# Side-chain changes in a nanobody designed against a SUKH-3 domain protein

The target was a SUKH-3 domain containing protein from Actinomycetes, possibly a single domain of it, with the sequence: MASRFGRLPDGWTLARVAQVAMAEDAALMPLHTPVLLDGTPVQPSLIIQVGGLCVVREDGYLVGGMDDSGVISCWASYGDDLADVLRGL

The starting binder was a nanobody (VHH) with the sequence: EVQLVESGGGVVQPGGSLRLSCAASGSTSRIVAMYWYRQAAGIERELIATIREDGRTYYVDSVKGRFTISRDNSENTMYLQMNSLRAEDTGLYYCAAIVIRRLSAYVYWGQGTLVTVSS

Here is the predicted structure of the unmutated complex.
Amino acid sequence: MASRFGRLPDGWTLARVAQVAMAEDAALMPLHTPVLLDGTPVQPSLIIQVGGLCVVREDGYLVGGMDDSGVISCWASYGDDLADVLRGL
Amino acid sequence: EVQLVESGGGVVQPGGSLRLSCAASGSTSRIVAMYWYRQAAGIERELIATIREDGRTYYVDSVKGRFTISRDNSENTMYLQMNSLRAEDTGLYYCAAIVIRRLSAYVYWGQGTLVTVSS
């Protein structure tokens, strides 16, 4: 049975994500969570909630926020390096 | 903290052109995306164009090829060049901006500028 959640890159844990982002914690979100980039649905391979933001992997990393209906709307892309993305939050 | 002010709306005949501006002021150092929305009477606002801080743009199909979004980062001003205007383009045009600060996102809206396309 395939996982409902994405996998962090090798060498990463949620604790490391939180530490690099300077956040209290981080959590994986289910891959079926609706994600939009500029209004267009995307299919993520990883969704991480960090504070009030979501970091989403499709090709590279996207950053977005979740609205009250549970939809993640992404507004920025930050390349392929998770550490760089988290430091830029 | 961020104030957005639209300008450039007006009345134009079909086939005409308008250029909208959205000037951002205040705490503008981390505006990660700016948007144009429009709202026709009796309809919810719809996203029509996006420009991100890295320069990437997005357009809804109904405006592709006719509208161009651009941004002058040194002035924190966004523009929407609207060509080949049609009656269905009539509506209030709003700019919006996303600011990221301390792991939070904030959405700011302008007041809207009216575009009327009529004979």

Residues are numbered sequentially along each chain, not by an antibody scheme. The site on the target comprised A21, G88 (helices), L37, V50, L53, G65, C74, W75, A76, Y78 (strands) and M22, A23, D38, G39, T40, G51, G52, L89 (loops), a largely nonpolar surface with one acidic side chain.

All structures and binding effects described here were predicted by computation rather than measured. Each mutant was made from, and compared with, the baseline, meaning the best design up to that point. The first baseline was the starting nanobody, which could not be placed on the target with confidence.

1. Y58K + I100F + L103I ranked lower than the baseline. The changes exchanged an aromatic ring in CDR2 for a positive charge and reshaped two hydrophobic side chains in CDR3. Neither design had a reliable pose, so the decline could not be traced to contacts.

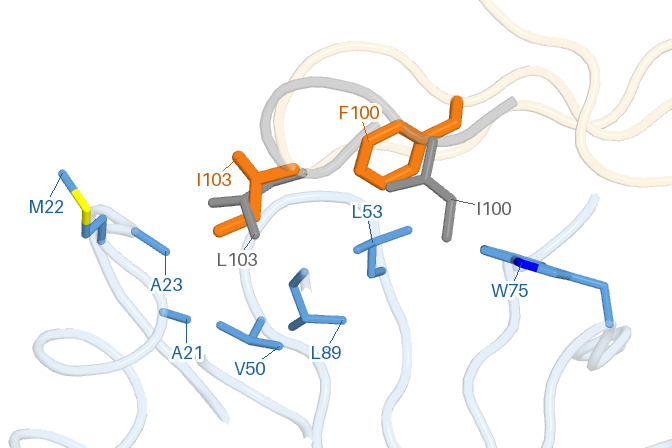
Binder changes L103I and I100F near target A23, V50, L53, W75 and L89, with old side chains in gray, new ones in orange and target residues in blue. Dashes in these pictures mark polar contacts in a single prediction; some don't hold up in repeat predictions, and the text doesn't count them.

2. T50Y + Y58N + L103F was disfavored by the calculation. The binder gained rings at position 50 in CDR2 and position 103 in CDR3, while the ring at 58 gave way to a small amide. Its placement remained uncertain and offered no structural explanation.

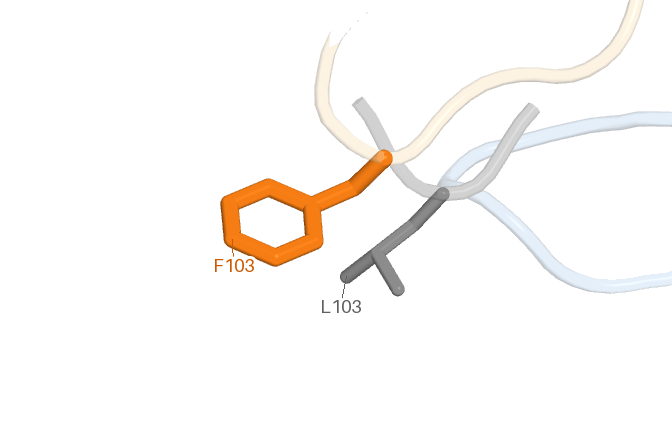
Binder change L103F, with the old binder laid onto the new pose and no target residue near enough to draw.

3. R52K + I100D was computed to be unfavorable. Lysine kept the positive charge in CDR2, whereas aspartate put a negative charge at a hydrophobic CDR3 position. Burying a carboxylate is generally costly, but without a dependable pose that explanation remained conjecture.

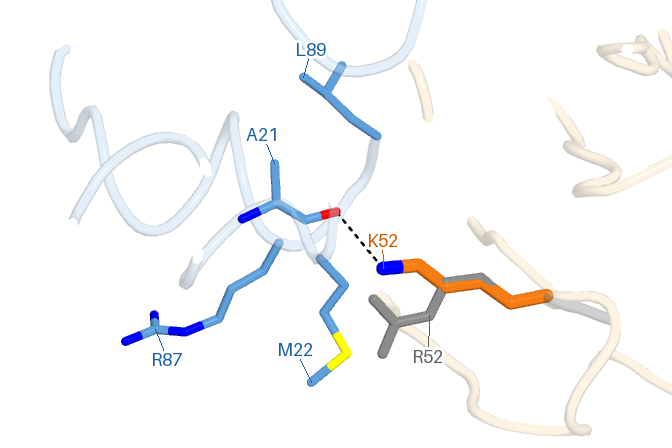
Binder change R52K with target A21, M22, R87 and L89, the old binder laid onto the new pose.

4. R52K + I98W ranked lower, leaving the starting nanobody as the baseline. Here the same lysine was paired with a bulky indole in CDR3. Again no trustworthy complex emerged, and the effects of the two changes could not be separated.

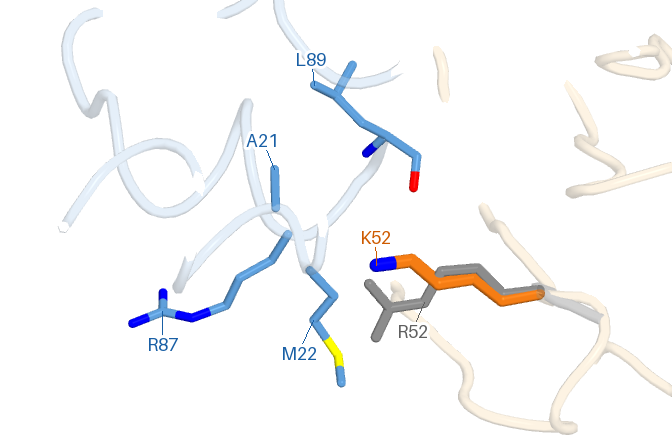
Binder change R52K beside target A21, M22, R87 and L89, with the old binder superposed on the new pose.

5. S104R + V107T was favored by the calculation and became the baseline. The nanobody now adopted a credible pose, yet these two CDR3 residues took little part in the interface: R104 only grazed target L53, and T107 made no lasting contact. The benefit may have been indirect, perhaps through the conformation of the loop, since their contacts did not explain it.

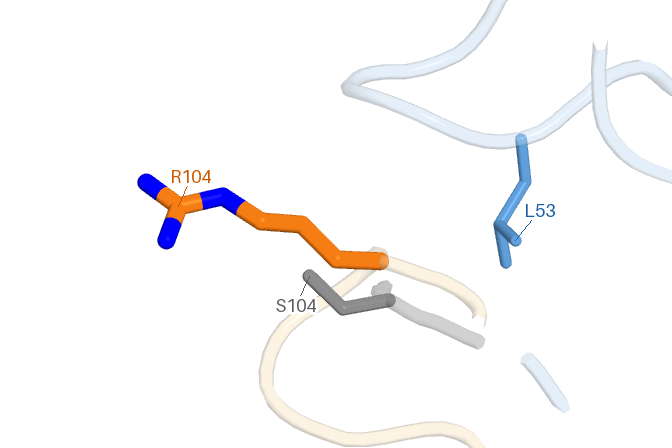
Binder change S104R beside target L53.

6. R52H + I98W ranked far lower than the new baseline. Binder R52 in CDR2 had formed a salt bridge with target D38, and both it and binder I98 had rested against target W75. The mutant had no reliable pose. Histidine, shorter and mostly neutral, was probably a poor partner for the carboxylate, and a tryptophan at 98 may have crowded the target's indole, but neither change was tested alone.

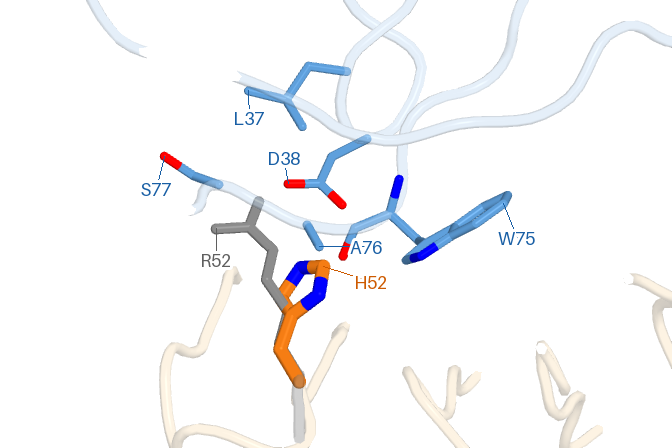
Binder change R52H with target D38, W75 and A76, the mutant laid onto the earlier design's pose.

7. T28N + R104S ranked about level with the baseline and was not retained. Binder position 28 in CDR1 made no persistent contact as either residue, and serine at 104 brushed target L53 much as arginine had. The arginine therefore seemed dispensable, which pointed tentatively to V107T as the useful change in mutant 5.

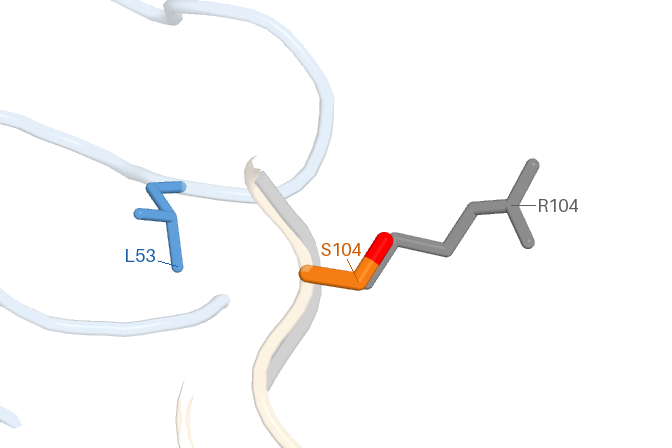
Binder change R104S beside target L53.

8. R52T + R56K was computed to be roughly neutral, and the baseline stood. Binder position 52 gave up its salt bridge to target D38 and its contact with target W75, settling against target A76 instead. Nearby in CDR2, R56 had hydrogen-bonded to target S77, which K56 scarcely reached. The salt bridge was apparently replaceable, perhaps because a small branched side chain offered compensating packing.

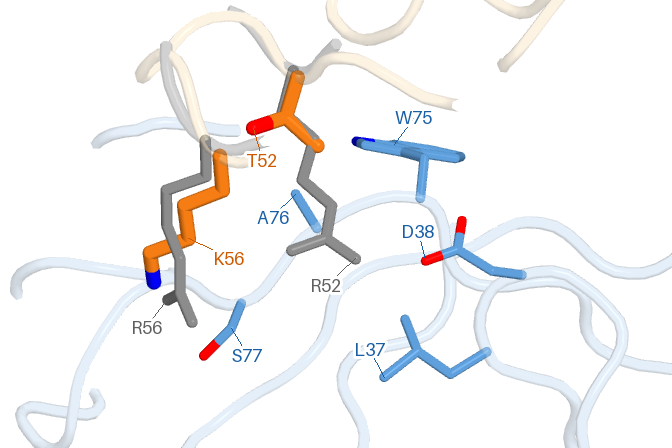
Binder changes R52T and R56K with target D38, W75, A76 and S77.

9. R52V + A105V ranked higher, and both changes were carried forward. Like threonine, binder V52 lay against target A76 at the expense of the contacts with target D38 and W75. In CDR3, A105 had touched target W75, and the larger V105 reached target L53 as well. Elsewhere, binder R56 gained a hydrogen bond to the backbone of target S77, while binder Y58 eased away from target D38. Better nonpolar packing plausibly outweighed the losses, although neither valine could be credited alone.

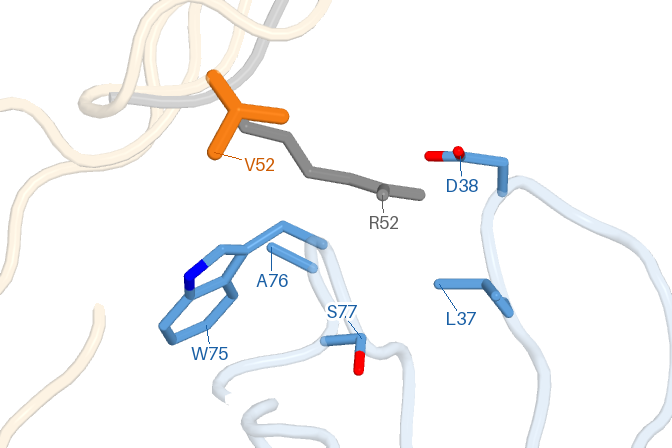
Binder change R52V with target L37, D38, W75, A76 and S77.

10. Y58N + I98R was disfavored by the calculation. Binder N58 sat against target D38, which tyrosine had only skimmed, and binder R98 lay on target W75 as isoleucine had. No lost contact explained the decline. One possibility was that arginine paid a penalty for shedding water at a position better suited to a hydrocarbon.

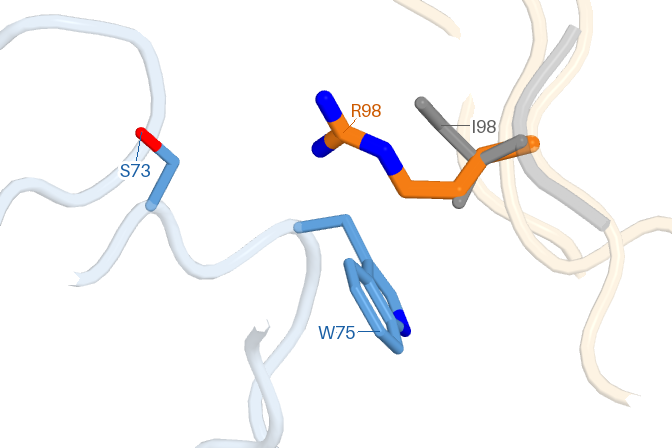
Binder change I98R with target S73 and W75.

11. L103M + V105F was computed to be unfavorable. Binder L103 had nestled against target A23 and L89; methionine kept the latter, along with the main-chain hydrogen bond to target G52, but exchanged target A23 for V50 and L53. Binder F105 extended beyond target L53 and W75 to G65 and M66. Wider contact thus brought no predicted benefit, suggesting that this hydrophobic patch suited compact side chains.

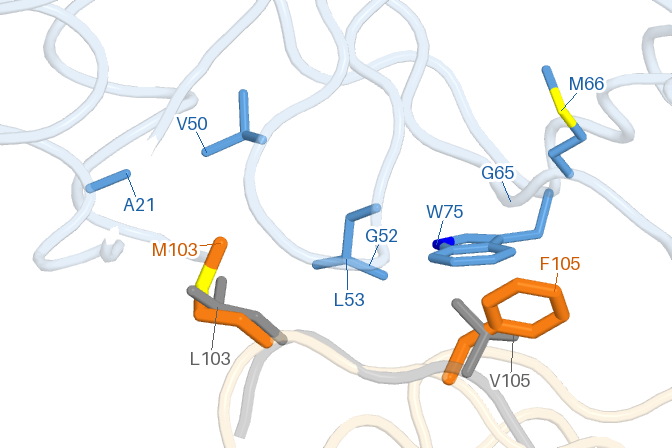
Binder changes L103M and V105F with target V50, G52, L53, G65, M66 and W75.

12. V52R + D54S ranked lower than the baseline. In place of valine's contact with target A76, binder R52 regained the salt bridge to target D38, lay against target W75 and hydrogen-bonded to target S77. Binder Y58 returned to target D38, but binder R56 lost its bond to the backbone of target S77. The two arginines may have competed for this region. Alternatively, binder D54, which like its replacement made no stable target contact, may have supported CDR2 or balanced its charge.

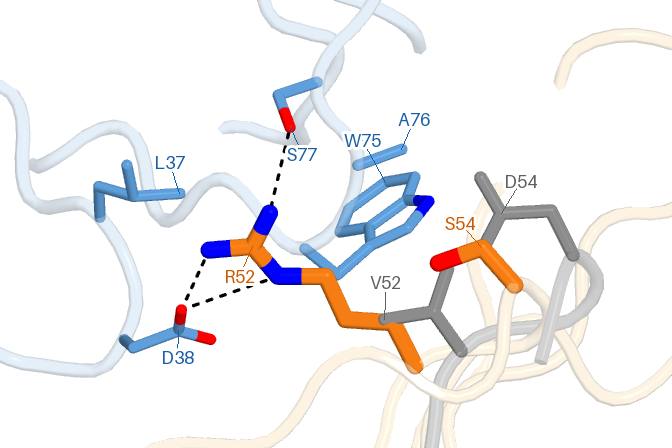
Binder changes V52R and D54S with target D38, W75, A76 and S77.

13. Y35G + L103N was strongly disfavored by the calculation, and its pose became uncertain. Binder Y35 in CDR1 had only lightly touched target D38 and W75, whereas binder L103 had contacted target A23 and L89 and bonded through its backbone to target G52. Polar asparagine probably suited that nonpolar patch poorly, and glycine may also have left a cavity in the nanobody.

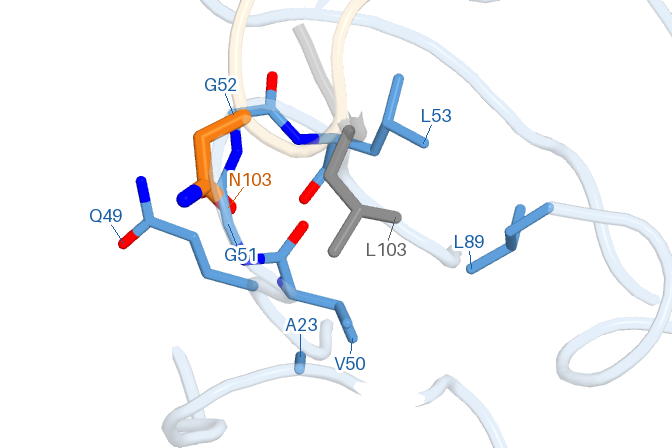
Binder change L103N with target A23, G52, L53 and L89, the mutant laid onto the earlier design's pose.

14. R30Q + Y35L ranked far lower and could not be placed reliably. Binder R30 in CDR1 had donated a hydrogen bond to the backbone of target G88, which the shorter, neutral glutamine might not sustain. This second large decline on replacing binder Y35 suggested a structural role beyond its slight contacts, although another change accompanied it each time.

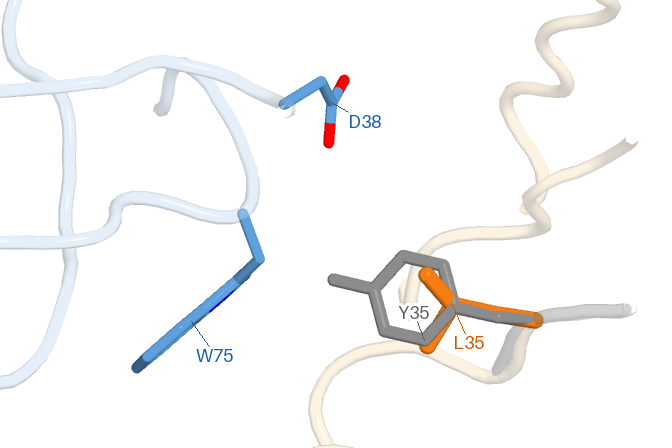
Binder change Y35L with target D38 and W75, the mutant laid onto the earlier design's pose.

15. R56S + V105A was computed to be about neutral and was not adopted. Binder position 56 lost its hydrogen bond to the backbone of target S77, and binder position 105 kept target W75 but no longer reached target L53. Either these contacts were worth little, or a benefit from one change offset a cost from the other.

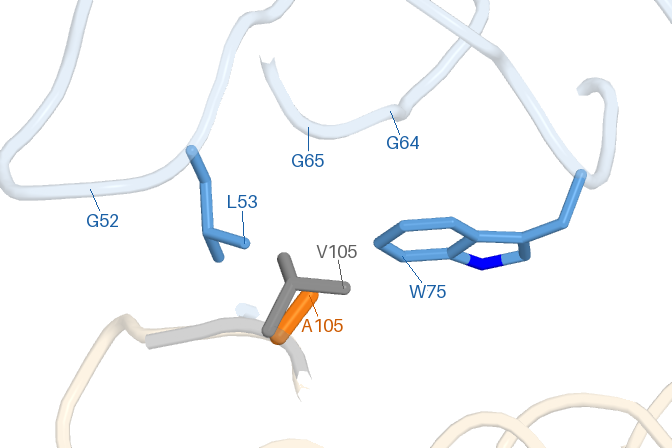
Binder change V105A with target G52, L53, G65 and W75.

16. R56E + L103F + V105L was computed to be strongly unfavorable, and no dependable pose remained. A glutamate side chain could not donate the hydrogen bond that binder R56 had made to the backbone of target S77. Enlarging both CDR3 residues may also have overfilled the space beside target A23, L53, W75 and L89, in keeping with mutant 11.

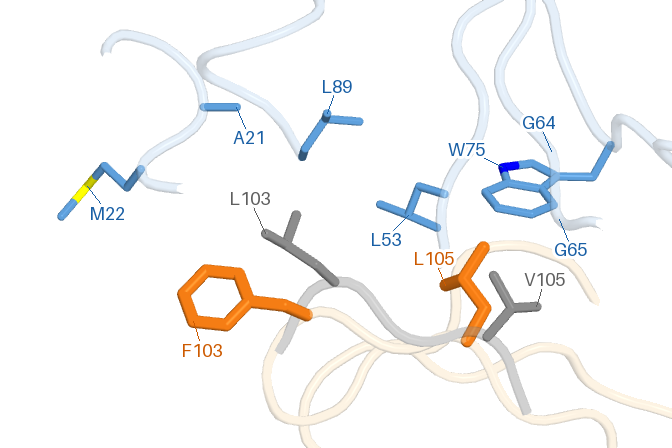
Binder changes L103F and V105L with target M22, L53, W75 and L89, the mutant laid onto the earlier design's pose.

17. T28N + V52R + R56S ranked far higher and became the baseline. Binder R52 kept valine's contact with target A76 while adding a salt bridge to target D38 and a hydrogen bond to the backbone of target W75. Target D38 also gained a hydrogen bond from binder T50 and packing from binder Y58. Binder N28 and S56 made no steady contact, so the bond to target S77 was lost, and binder I100 left target L53. Comparison with mutant 12 suggested that arginine fitted better at 52 without a second arginine at 56, although the retained D54 or the new N28 could have contributed.

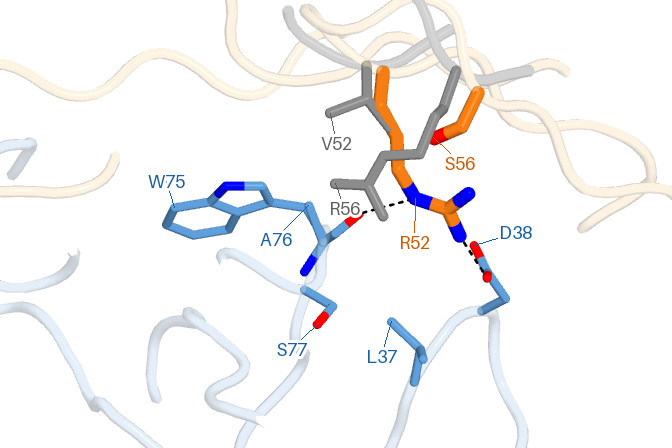
Binder changes V52R and R56S with target L37, D38, W75, A76 and S77.

Mutant 17 was the best design overall, ranking far higher than the start and having a confidently predicted interface. It carried T28N + R56S + S104R + A105V + V107T, with the original R52 restored, giving the sequence: EVQLVESGGGVVQPGGSLRLSCAASGSNSRIVAMYWYRQAAGIERELIATIREDGSTYYVDSVKGRFTISRDNSENTMYLQMNSLRAEDTGLYYCAAIVIRRLRVYTYWGQGTLVTVSS

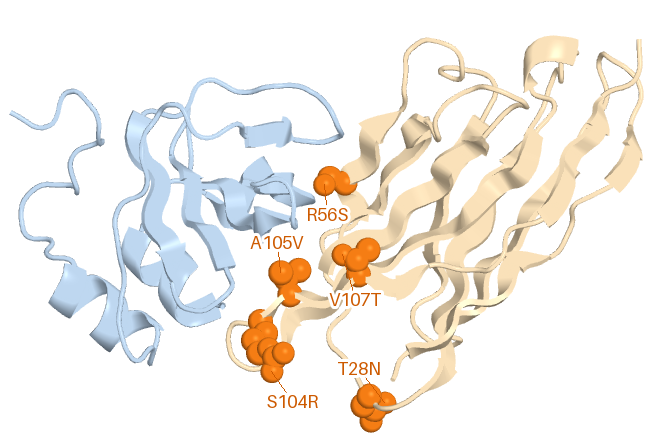
The final complex, with the target in pale blue, the binder in pale orange and side chains that differ from the start as orange spheres.

Taken together, the predictions favored a binder that surrounded target W75 with modest aliphatic side chains, here V32, A33, I98, I100 and V105, the last also reaching target L53. Leucine was the preferred residue at binder position 103, lying against target A23 and L89 while its backbone paired with target G52. At the acidic target D38, the favored arrangement was binder R52 supported by T50, Y58 and framework L47, with a small neutral residue at 56. Hydrogen bonds from binder R30 to the backbone of target G88, and from binder E53 to target Y78, completed the modelled interface.

The calculations argued against bulkier or charged residues at binder positions 98 and 100, aromatic or polar residues at 103, anything larger than valine at 105, and removal of binder R30, Y35 or D54. Each of these cautions rested on mutants with several changes, so they remain inferences about the individual positions.